# Designing a minibinder against methylated-DNA--protein-cysteine methyltransferase

Our target was the methylated-DNA--protein-cysteine methyltransferase from Betaproteobacteria.

Target sequence: MSSALPPLPMTDDSVFTPIPTRWDAVLDLPFGRLGLRCTTERVLALEYLPASTPAQAPASALGREVQAQLQAYCHDPDHRFDLPLDDVGTIFQRRVWALLRAIPRGRTLRYGEAAAQLGSAARAVGQACAANPFAPVVPCHRIVARAGLGGFAHSTDAQGELLRIKRWLLQHEGAMA

Starting binder: MTAEEKYDEYMKEFLKKKSDDFSDDDLKDFKDFLNENLSGEDQPTKDYLYRRFEIGLFYMKNL

Structure prediction before any mutation:
């Protein structure tokens, strides 16, 4: 941290998303709780939160627009998101996220297939999905393992929650039964 | 170091040591890291970092 520079945003690290200490909204959606952090002009984060997280209505115009579009998507899987997402991520992360957004509703890619298109490896694609700050608007759920979704954990286990969210999104989109 | 920097360092070293053998023990080790190295942070910050790690393992576990 430098005390000599002109004021910058709290972080200027394109690889690292700032840690939110509070959410501007916690949306209650059919697939679960989604945390929103935003400014008046930009969406800074959308993140899957534990189902026990208390819902919190958005207080800003952008927050209400984010809620409305997510609700529209949950009603109609062909809804196209039109949201002002913050400009973050490394060049490679942005390439992965752009590829994900290009996967049509109802389709999926395996990690290896996505990696081949990017001239990369499945592990690097997985790391970029892990860093995705805008789920499910940037649809990491459309990338799947070769062996499917893996084992199912108990419903209160975080891995089981995340698997149920991914399954819901894929079923909603017609990409699985 | 900030909590963000400590998390980033942990993740960089974690990913150097692990290839595709992620397990639930990795979650326990990370929780120990939070309690041992970020004990001065408030609970919402630790909960957020734990959730980020959980999501990361979810994507990395089943490539």
């Amino acid at each position: 941290m430098s005390s000599a520079l002109p004021p910058l945003p709290m972080t200027d690290d394109s690889v690292f998303t700032p840690i939110p200490t509070r959410w501007d909204a916690v949306l209650d959606l059919p697939f679960g709780r989604l945390g929103l952090r935003c400014t008046t002009e930009r969406v800074l984060a959308l993140e899957y939160l534990p189902a026990s997280t208390p819902a919190q209505a958005p207080a800003s115009a952008l927050g209400r627009e984010v809620q409305a579009q997510l609700q529209a998507y949950c009603h109609d899987p062909d809804h196209r998101f039109d949201l002002p997402l913050d400009d973050v991520g490394t060049i490679f992360q942005r390439r992965v996220w752009a590829l994900l957004r290009a996967i049509p509703r109802g389709r999926t890619l395996r990690y290896g297939e996505a990696a081949a298109q990017l001239g990369s490896a499945a592990r690097a694609v997985g790391q970029a999905c892990a860093a995705n700050p805008f789920a499910p608007v940037v649809p990491c759920h459309r990338i799947v393992a070769r062996a499917g979704l893996g084992g199912f954990a108990h419903s209160t286990d975080a891995q089981g929650e995340l698997l149920r969210i991914k399954r819901w999104l894929l079923q909603h989109e017609g990409a699985m039964a | 170091m900030t909590a963000e920097e400590k998390y980033d360092e942990y993740m960089k070293e974690f990913l150097k040591k692990k290839s595709d053998d992620f397990s639930d023990d990795d979650l326990k080790d990370f929780k120990d890291f939070l309690n041992e190295n970020l004990s001065g942070e408030d609970q919402p910050t630790k909960d957020y970092l734990y959730r980020r790690f959980e999501i990361g393992l979810f994507y990395m576990k089943n490539l």

Every structure and outcome here was predicted by computer, and none was checked by experiment.

## 1. Position 57

Our first candidate changed binder leucine 57 to phenylalanine, and showed reduced predicted binding. Both side chains only grazed the target's Gln159, so the ring gained nothing, and the pose shifted. The starting design remained our template, the best so far.

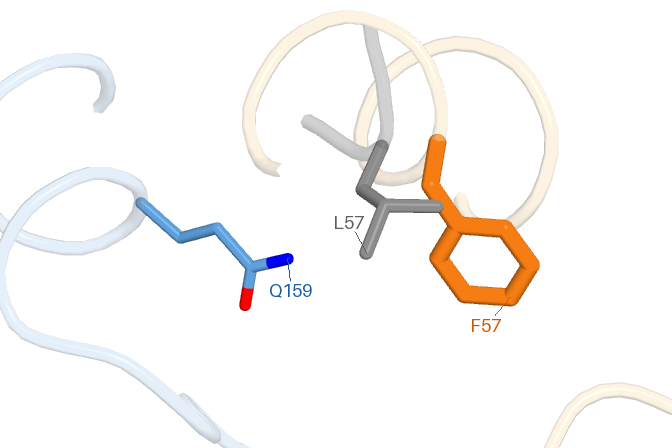
Leucine 57 to phenylalanine beside target Gln159, with the old side chain gray, the new one orange and target residues blue. Here and below, any dashes link polar atoms that lie close in one sampled model; the text counts only contacts that most of the models share.

## 2. Positions 19 and 58

Consider serine 19 to phenylalanine with phenylalanine 58 to arginine. Predicted affinity fell sharply, and the candidate could not be placed reliably. In the template, Ser19 hydrogen-bonded to the target's Arg123 backbone, while Phe58 rested against target Leu162, Leu163 and Lys166. That greasy, positively charged patch would plausibly disfavor arginine, though either change could have been responsible.

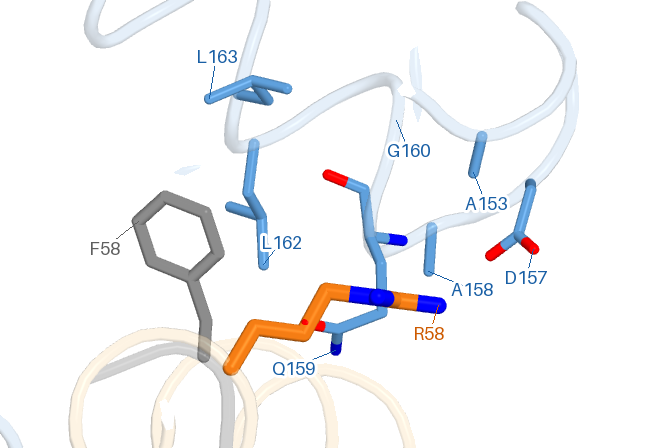
Phenylalanine 58 to arginine, laid onto the template's pose near target Gln159, Leu162 and Leu163.

## 3. Positions 15 and 59

Leucine 15 to tyrosine with tyrosine 59 to phenylalanine greatly improved predicted binding, and both entered the template. Each kept its partners: target Arg123 and Gln127 for Tyr15, and target Cys129, Ala130 and Cys140 for Phe59. Dropping a hydroxyl may have suited that nonpolar pocket, but we could not divide the credit. The binder's Tyr7 and Phe22 also gained packing.

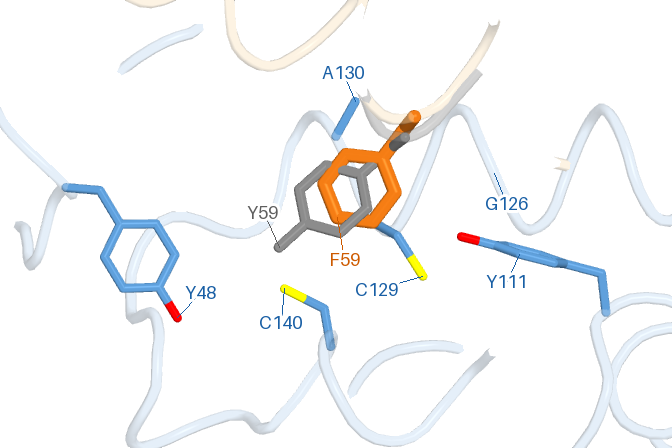
Tyrosine 59 to phenylalanine among target Cys129, Ala130 and Cys140.

## 4. Positions 7 and 56

The tyrosine 7 to phenylalanine, glycine 56 to valine candidate showed improved predicted binding, and became the template. The ring at position 7 moved from target Phe16 to Met10, while Val56, like the glycine, only brushed target Ala130. Replacing glycine may have steadied the helix, but the contacts gave no clear explanation.

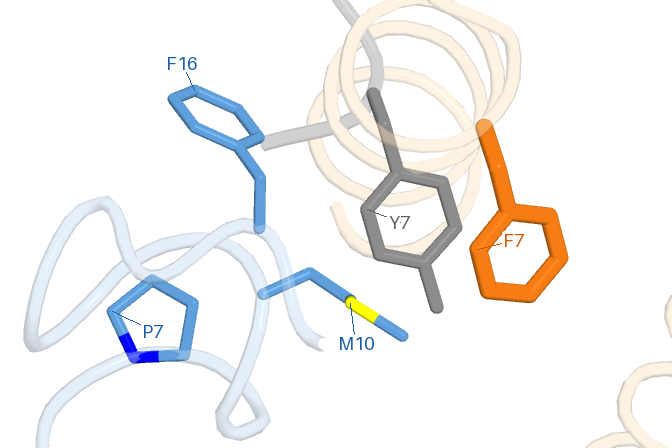
Tyrosine 7 to phenylalanine near target Met10 and Phe16.

## 5. Positions 48 and 49

Take tyrosine 48 to aspartate with leucine 49 to arginine. Predicted affinity dropped steeply. The binder's Tyr48 had lain against target Ile19, Pro20 and Trp23 and hydrogen-bonded to Glu47, and its Leu49 had also covered Ile19. Now Asp48 paired with target Arg22, Arg49 found no lasting partner, and the pose shifted. Charges apparently could not replace that hydrophobic cover.

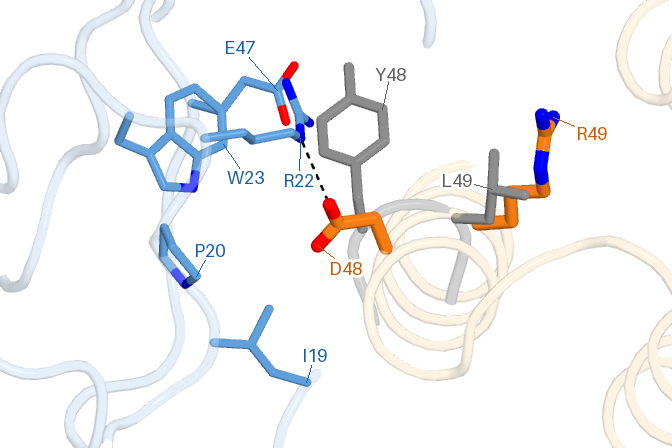
Tyrosine 48 to aspartate and leucine 49 to arginine near target Ile19, Pro20, Arg22 and Trp23.

## 6. Position 60

Methionine 60 to glutamine probably impaired binding, going by the prediction. Methionine had leaned on the target's Arg123 and Gln127, whereas glutamine hydrogen-bonded to Arg123. The polar bond seemed a poor exchange for that packing.

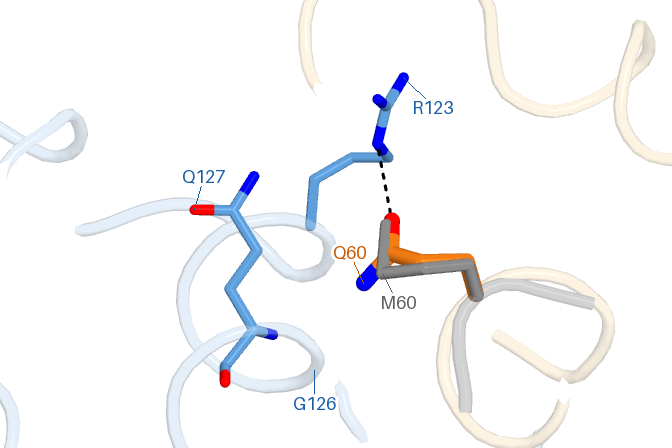
Methionine 60 to glutamine beside target Arg123 and Gln127.

## 7. Position 60

The methionine 60 to valine candidate showed reduced predicted binding. Valine was nonpolar but short, and scarcely reached target Gln127. Together with the glutamine result, this suggested that the position needed both length and hydrophobicity.

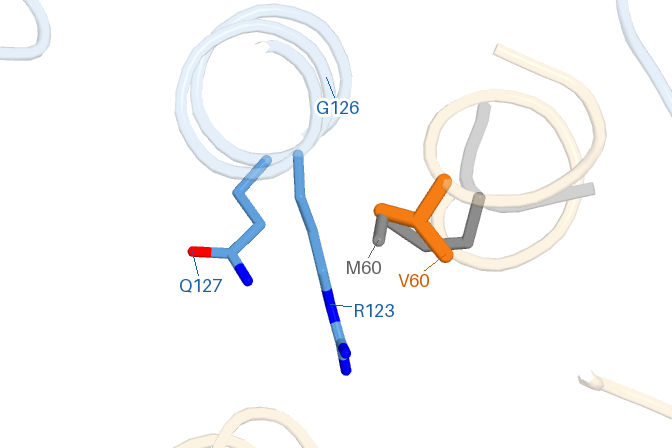
Methionine 60 to valine beside target Arg123 and Gln127.

## 8. Positions 54 and 57

Consider glutamate 54 to aspartate with leucine 57 to tryptophan. Predicted affinity was much lower. Asp54 gave up packing against target Ala158 but hydrogen-bonded to Thr156 and Gln159, and Trp57 also settled against target Gln159. The new contacts did not explain the loss, although a ring at position 57 had already fared poorly alone.

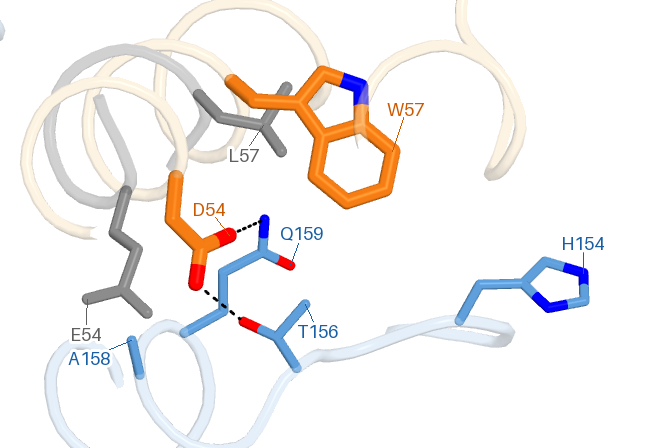
Glutamate 54 to aspartate and leucine 57 to tryptophan near target Thr156, Ala158 and Gln159.

## 9. Position 5

Glutamate 5 to aspartate probably made little difference to predicted binding. The shorter side chain lost its hold on target Phe16, which suggested that this contact was dispensable. We kept the template.

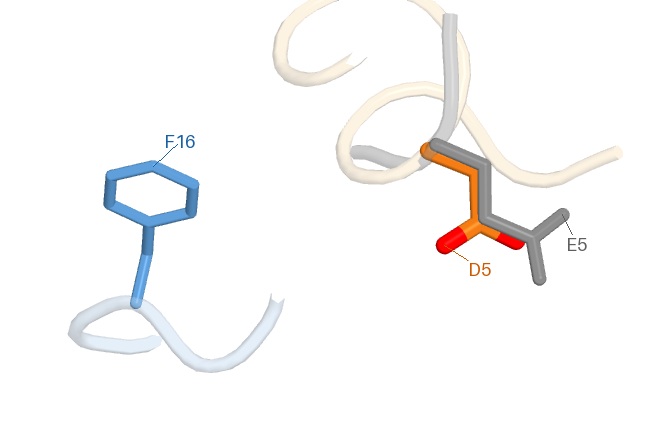
Glutamate 5 to aspartate near target Phe16.

## 10. Position 4

The glutamate 4 to aspartate candidate showed essentially unchanged predicted binding. Aspartate still touched target Ile19, but lost the hydrogen bond to its backbone and the contact with target Phe16. Neither seemed essential, and the template kept glutamate.

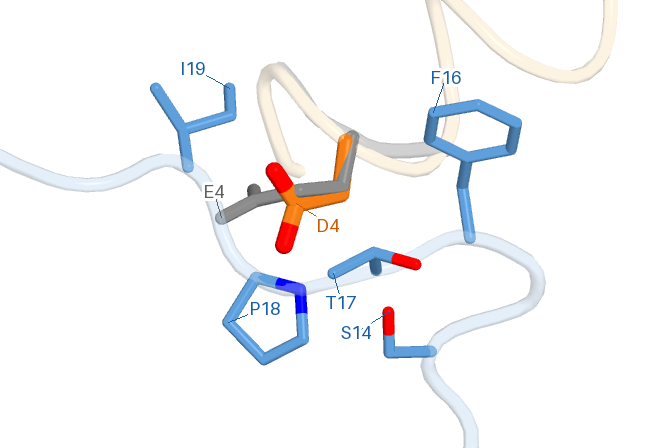
Glutamate 4 to aspartate near target Phe16 and Ile19.

## 11. Positions 52 and 61

Take arginine 52 to valine with lysine 61 to glycine. Predicted affinity fell a long way. Arg52 had hydrogen-bonded to the target's Ala130 backbone, which valine's side chain could not do, and the pose shifted. Position 61 was peripheral before and after, though glycine may have loosened the helix.

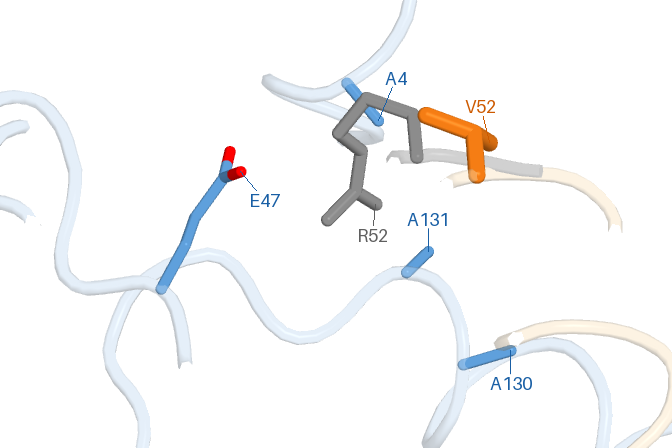
Arginine 52 to valine near target Glu47 and Ala130.

## 12. Positions 55 and 62

Isoleucine 55 to leucine with asparagine 62 to leucine severely impaired predicted binding. Leu55 still met target Leu162, and Leu62 gained contact with target Phe152. Elsewhere, the binder's loop rearranged around target Arg123, which lost contact with binder Phe22. The contacts at the changed positions left the drop unexplained.

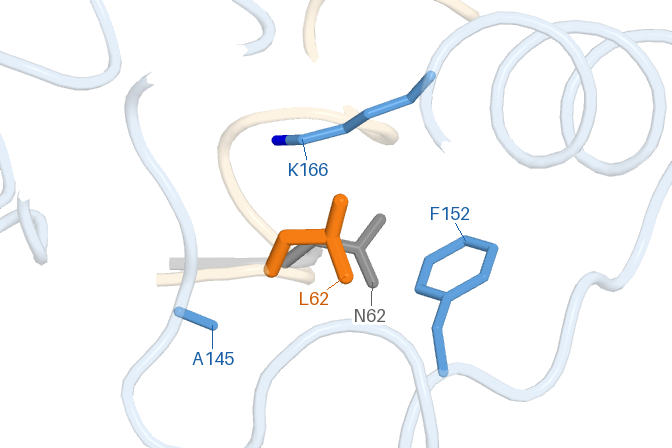
Asparagine 62 to leucine near target Ala145, Phe152 and Lys166.

## 13. Positions 45 and 54

The threonine 45 to serine, glutamate 54 to glutamine candidate showed about the same predicted binding, so the template stayed. Serine loosened the contact with target Ile19. Glutamine preserved both the packing against target Ala158 and the bond to the Gln159 backbone, suggesting that position 54 did not need a charge.

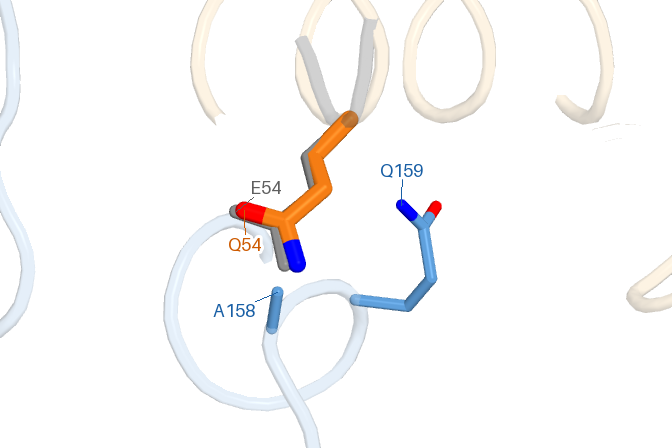
Glutamate 54 to glutamine beside target Ala158 and Gln159.

## 14. Positions 49 and 58

Consider leucine 49 to phenylalanine with phenylalanine 58 to leucine. Predicted affinity was greatly lowered. Phe49 lost touch with target Ile19, while Leu58 kept target Leu163 but let go of Leu162 and Lys166. Both positions stayed hydrophobic, so shape probably mattered at one or both.

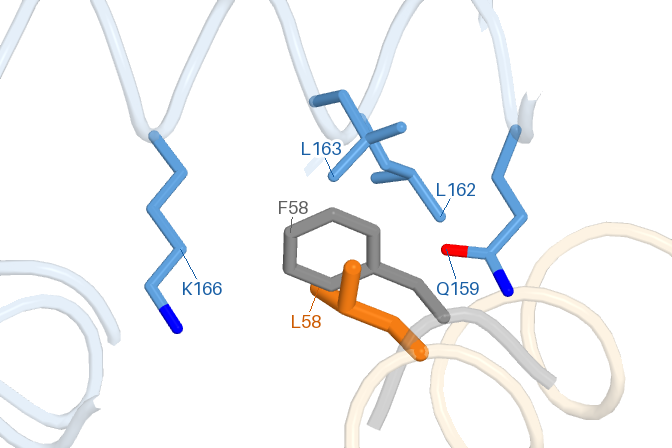
Phenylalanine 58 to leucine near target Leu162, Leu163 and Lys166.

## 15. Positions 5 and 54

Glutamate 5 to phenylalanine with glutamate 54 to isoleucine probably weakened binding, as modelled. Phe5 made no lasting contact with target Phe16. Ile54 nestled against target Ala158 and Gln159, but binder Arg51 lost its bond to the target's Leu49 backbone. Nonpolar side chains may have suited these sites less well.

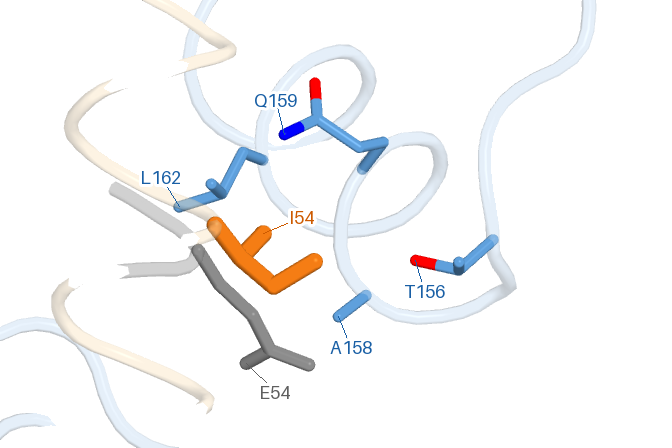
Glutamate 54 to isoleucine beside target Ala158 and Gln159.

## 16. Position 4

The glutamate 4 to glutamine candidate showed improved predicted binding, and became the template. Glutamine kept the packing and backbone hydrogen bond with target Ile19, while binder Arg52 and Val56 reached target Phe16, and Arg52 bonded to Thr17. Since aspartate had changed little, removing the charge was the likely benefit, perhaps easing burial beside that hydrophobic loop.

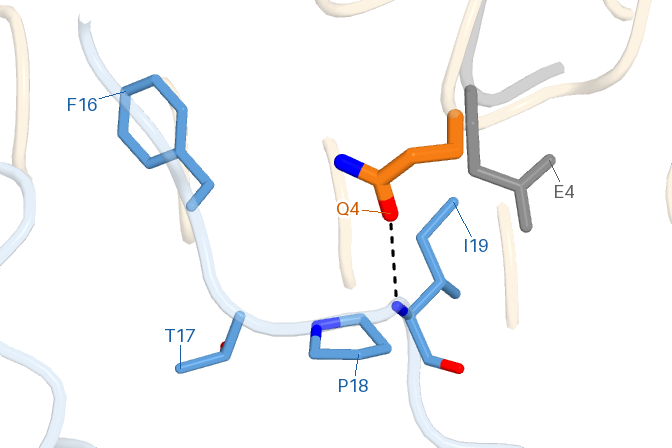
Glutamate 4 to glutamine beside target Phe16, Thr17, Pro18 and Ile19.

## 17. Positions 51 and 59

Take arginine 51 to tryptophan with phenylalanine 59 to valine. Predicted affinity was neither raised nor lowered appreciably, and we kept the template. Trp51 gave up a salt bridge with target Glu161 but spread across the target's Tyr48, Leu49, Pro50, Ala158 and Leu162. Val59 lost target Cys129 and Cys140, touching Tyr111, Gly126 and Ala130 instead. A gain may have offset a loss.

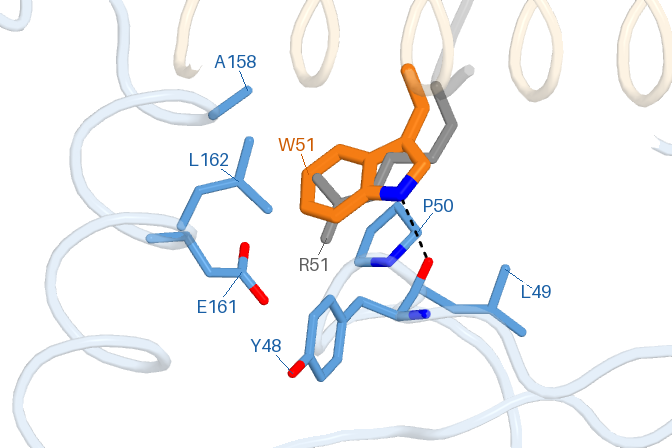
Arginine 51 to tryptophan among target Tyr48, Leu49, Pro50, Glu161 and Leu162.

## 18. Positions 49 and 54

Leucine 49 to alanine with glutamate 54 to isoleucine badly impaired predicted binding. Alanine hardly reached target Ile19, and Ile54 lay against target Ala158 and Gln159 without the backbone hydrogen bond. Each position had featured in earlier losses, so both may have contributed.

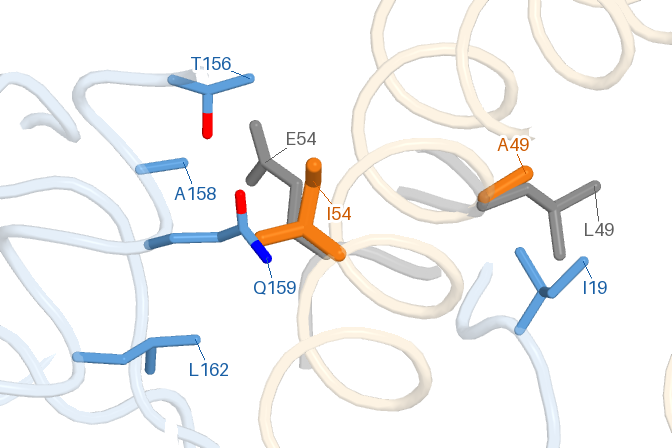
Leucine 49 to alanine and glutamate 54 to isoleucine near target Ile19, Ala158 and Gln159.

## 19. Position 52

The arginine 52 to glutamate candidate showed greatly reduced predicted binding. Arginine had rested on target Phe16 and hydrogen-bonded to Thr17. Glutamate lost those contacts and put a negative charge near target Glu47, probably adding repulsion. Valine had also lost the hydrogen bonding here, so the site seemed to favor a long donor.

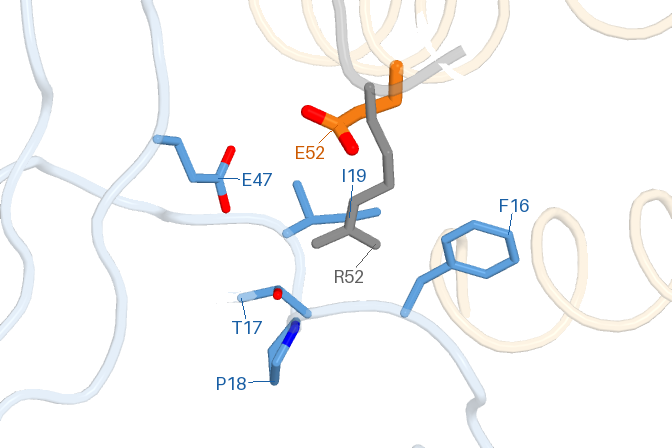
Arginine 52 to glutamate near target Phe16, Thr17 and Glu47.

## What the predictions favored

Candidate 16 was the best design, carrying Gln4, Phe7, Tyr15, Val56 and Phe59. Its predicted binding was far better than at the start, and its interface was modelled with confidence.

Final binder: MTAQEKFDEYMKEFYKKKSDDFSDDDLKDFKDFLNENLSGEDQPTKDYLYRRFEIVLFFMKNL

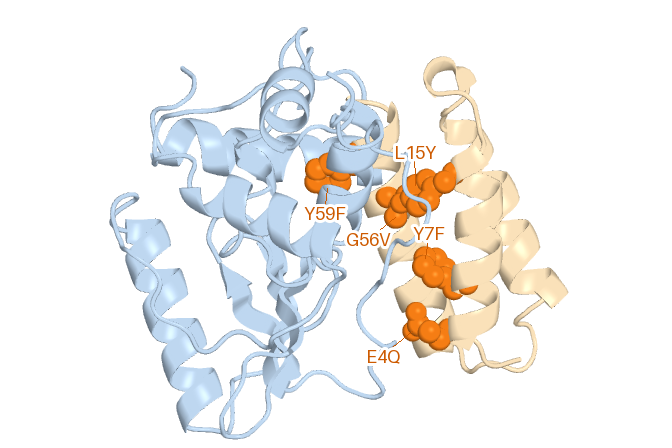
The final complex, with the target pale blue, the binder pale orange and side chains that differ from the start as orange spheres.

The binder's third helix carried most of the interface. The predictions favored Tyr48 and Leu49 over the target's Ile19 patch, Ile55 and Phe58 against target Leu162, and Phe59 in the target's Cys129 and Cys140 pocket, with Tyr15 beside target Gln127. These preferences came from paired changes, so each remained tentative.

Single changes spoke more directly. The predictions favored neutral glutamine at binder position 4, arginine at 52 and long, nonpolar methionine at 60. Position 54 tolerated glutamate or glutamine, and tryptophan at 51 was tolerated alongside valine at 59.

The predictions argued against aromatic rings at binder position 57, negative charge at 52 near target Glu47, and charged or smaller replacements for the hydrophobic anchors at 48, 49 and 58.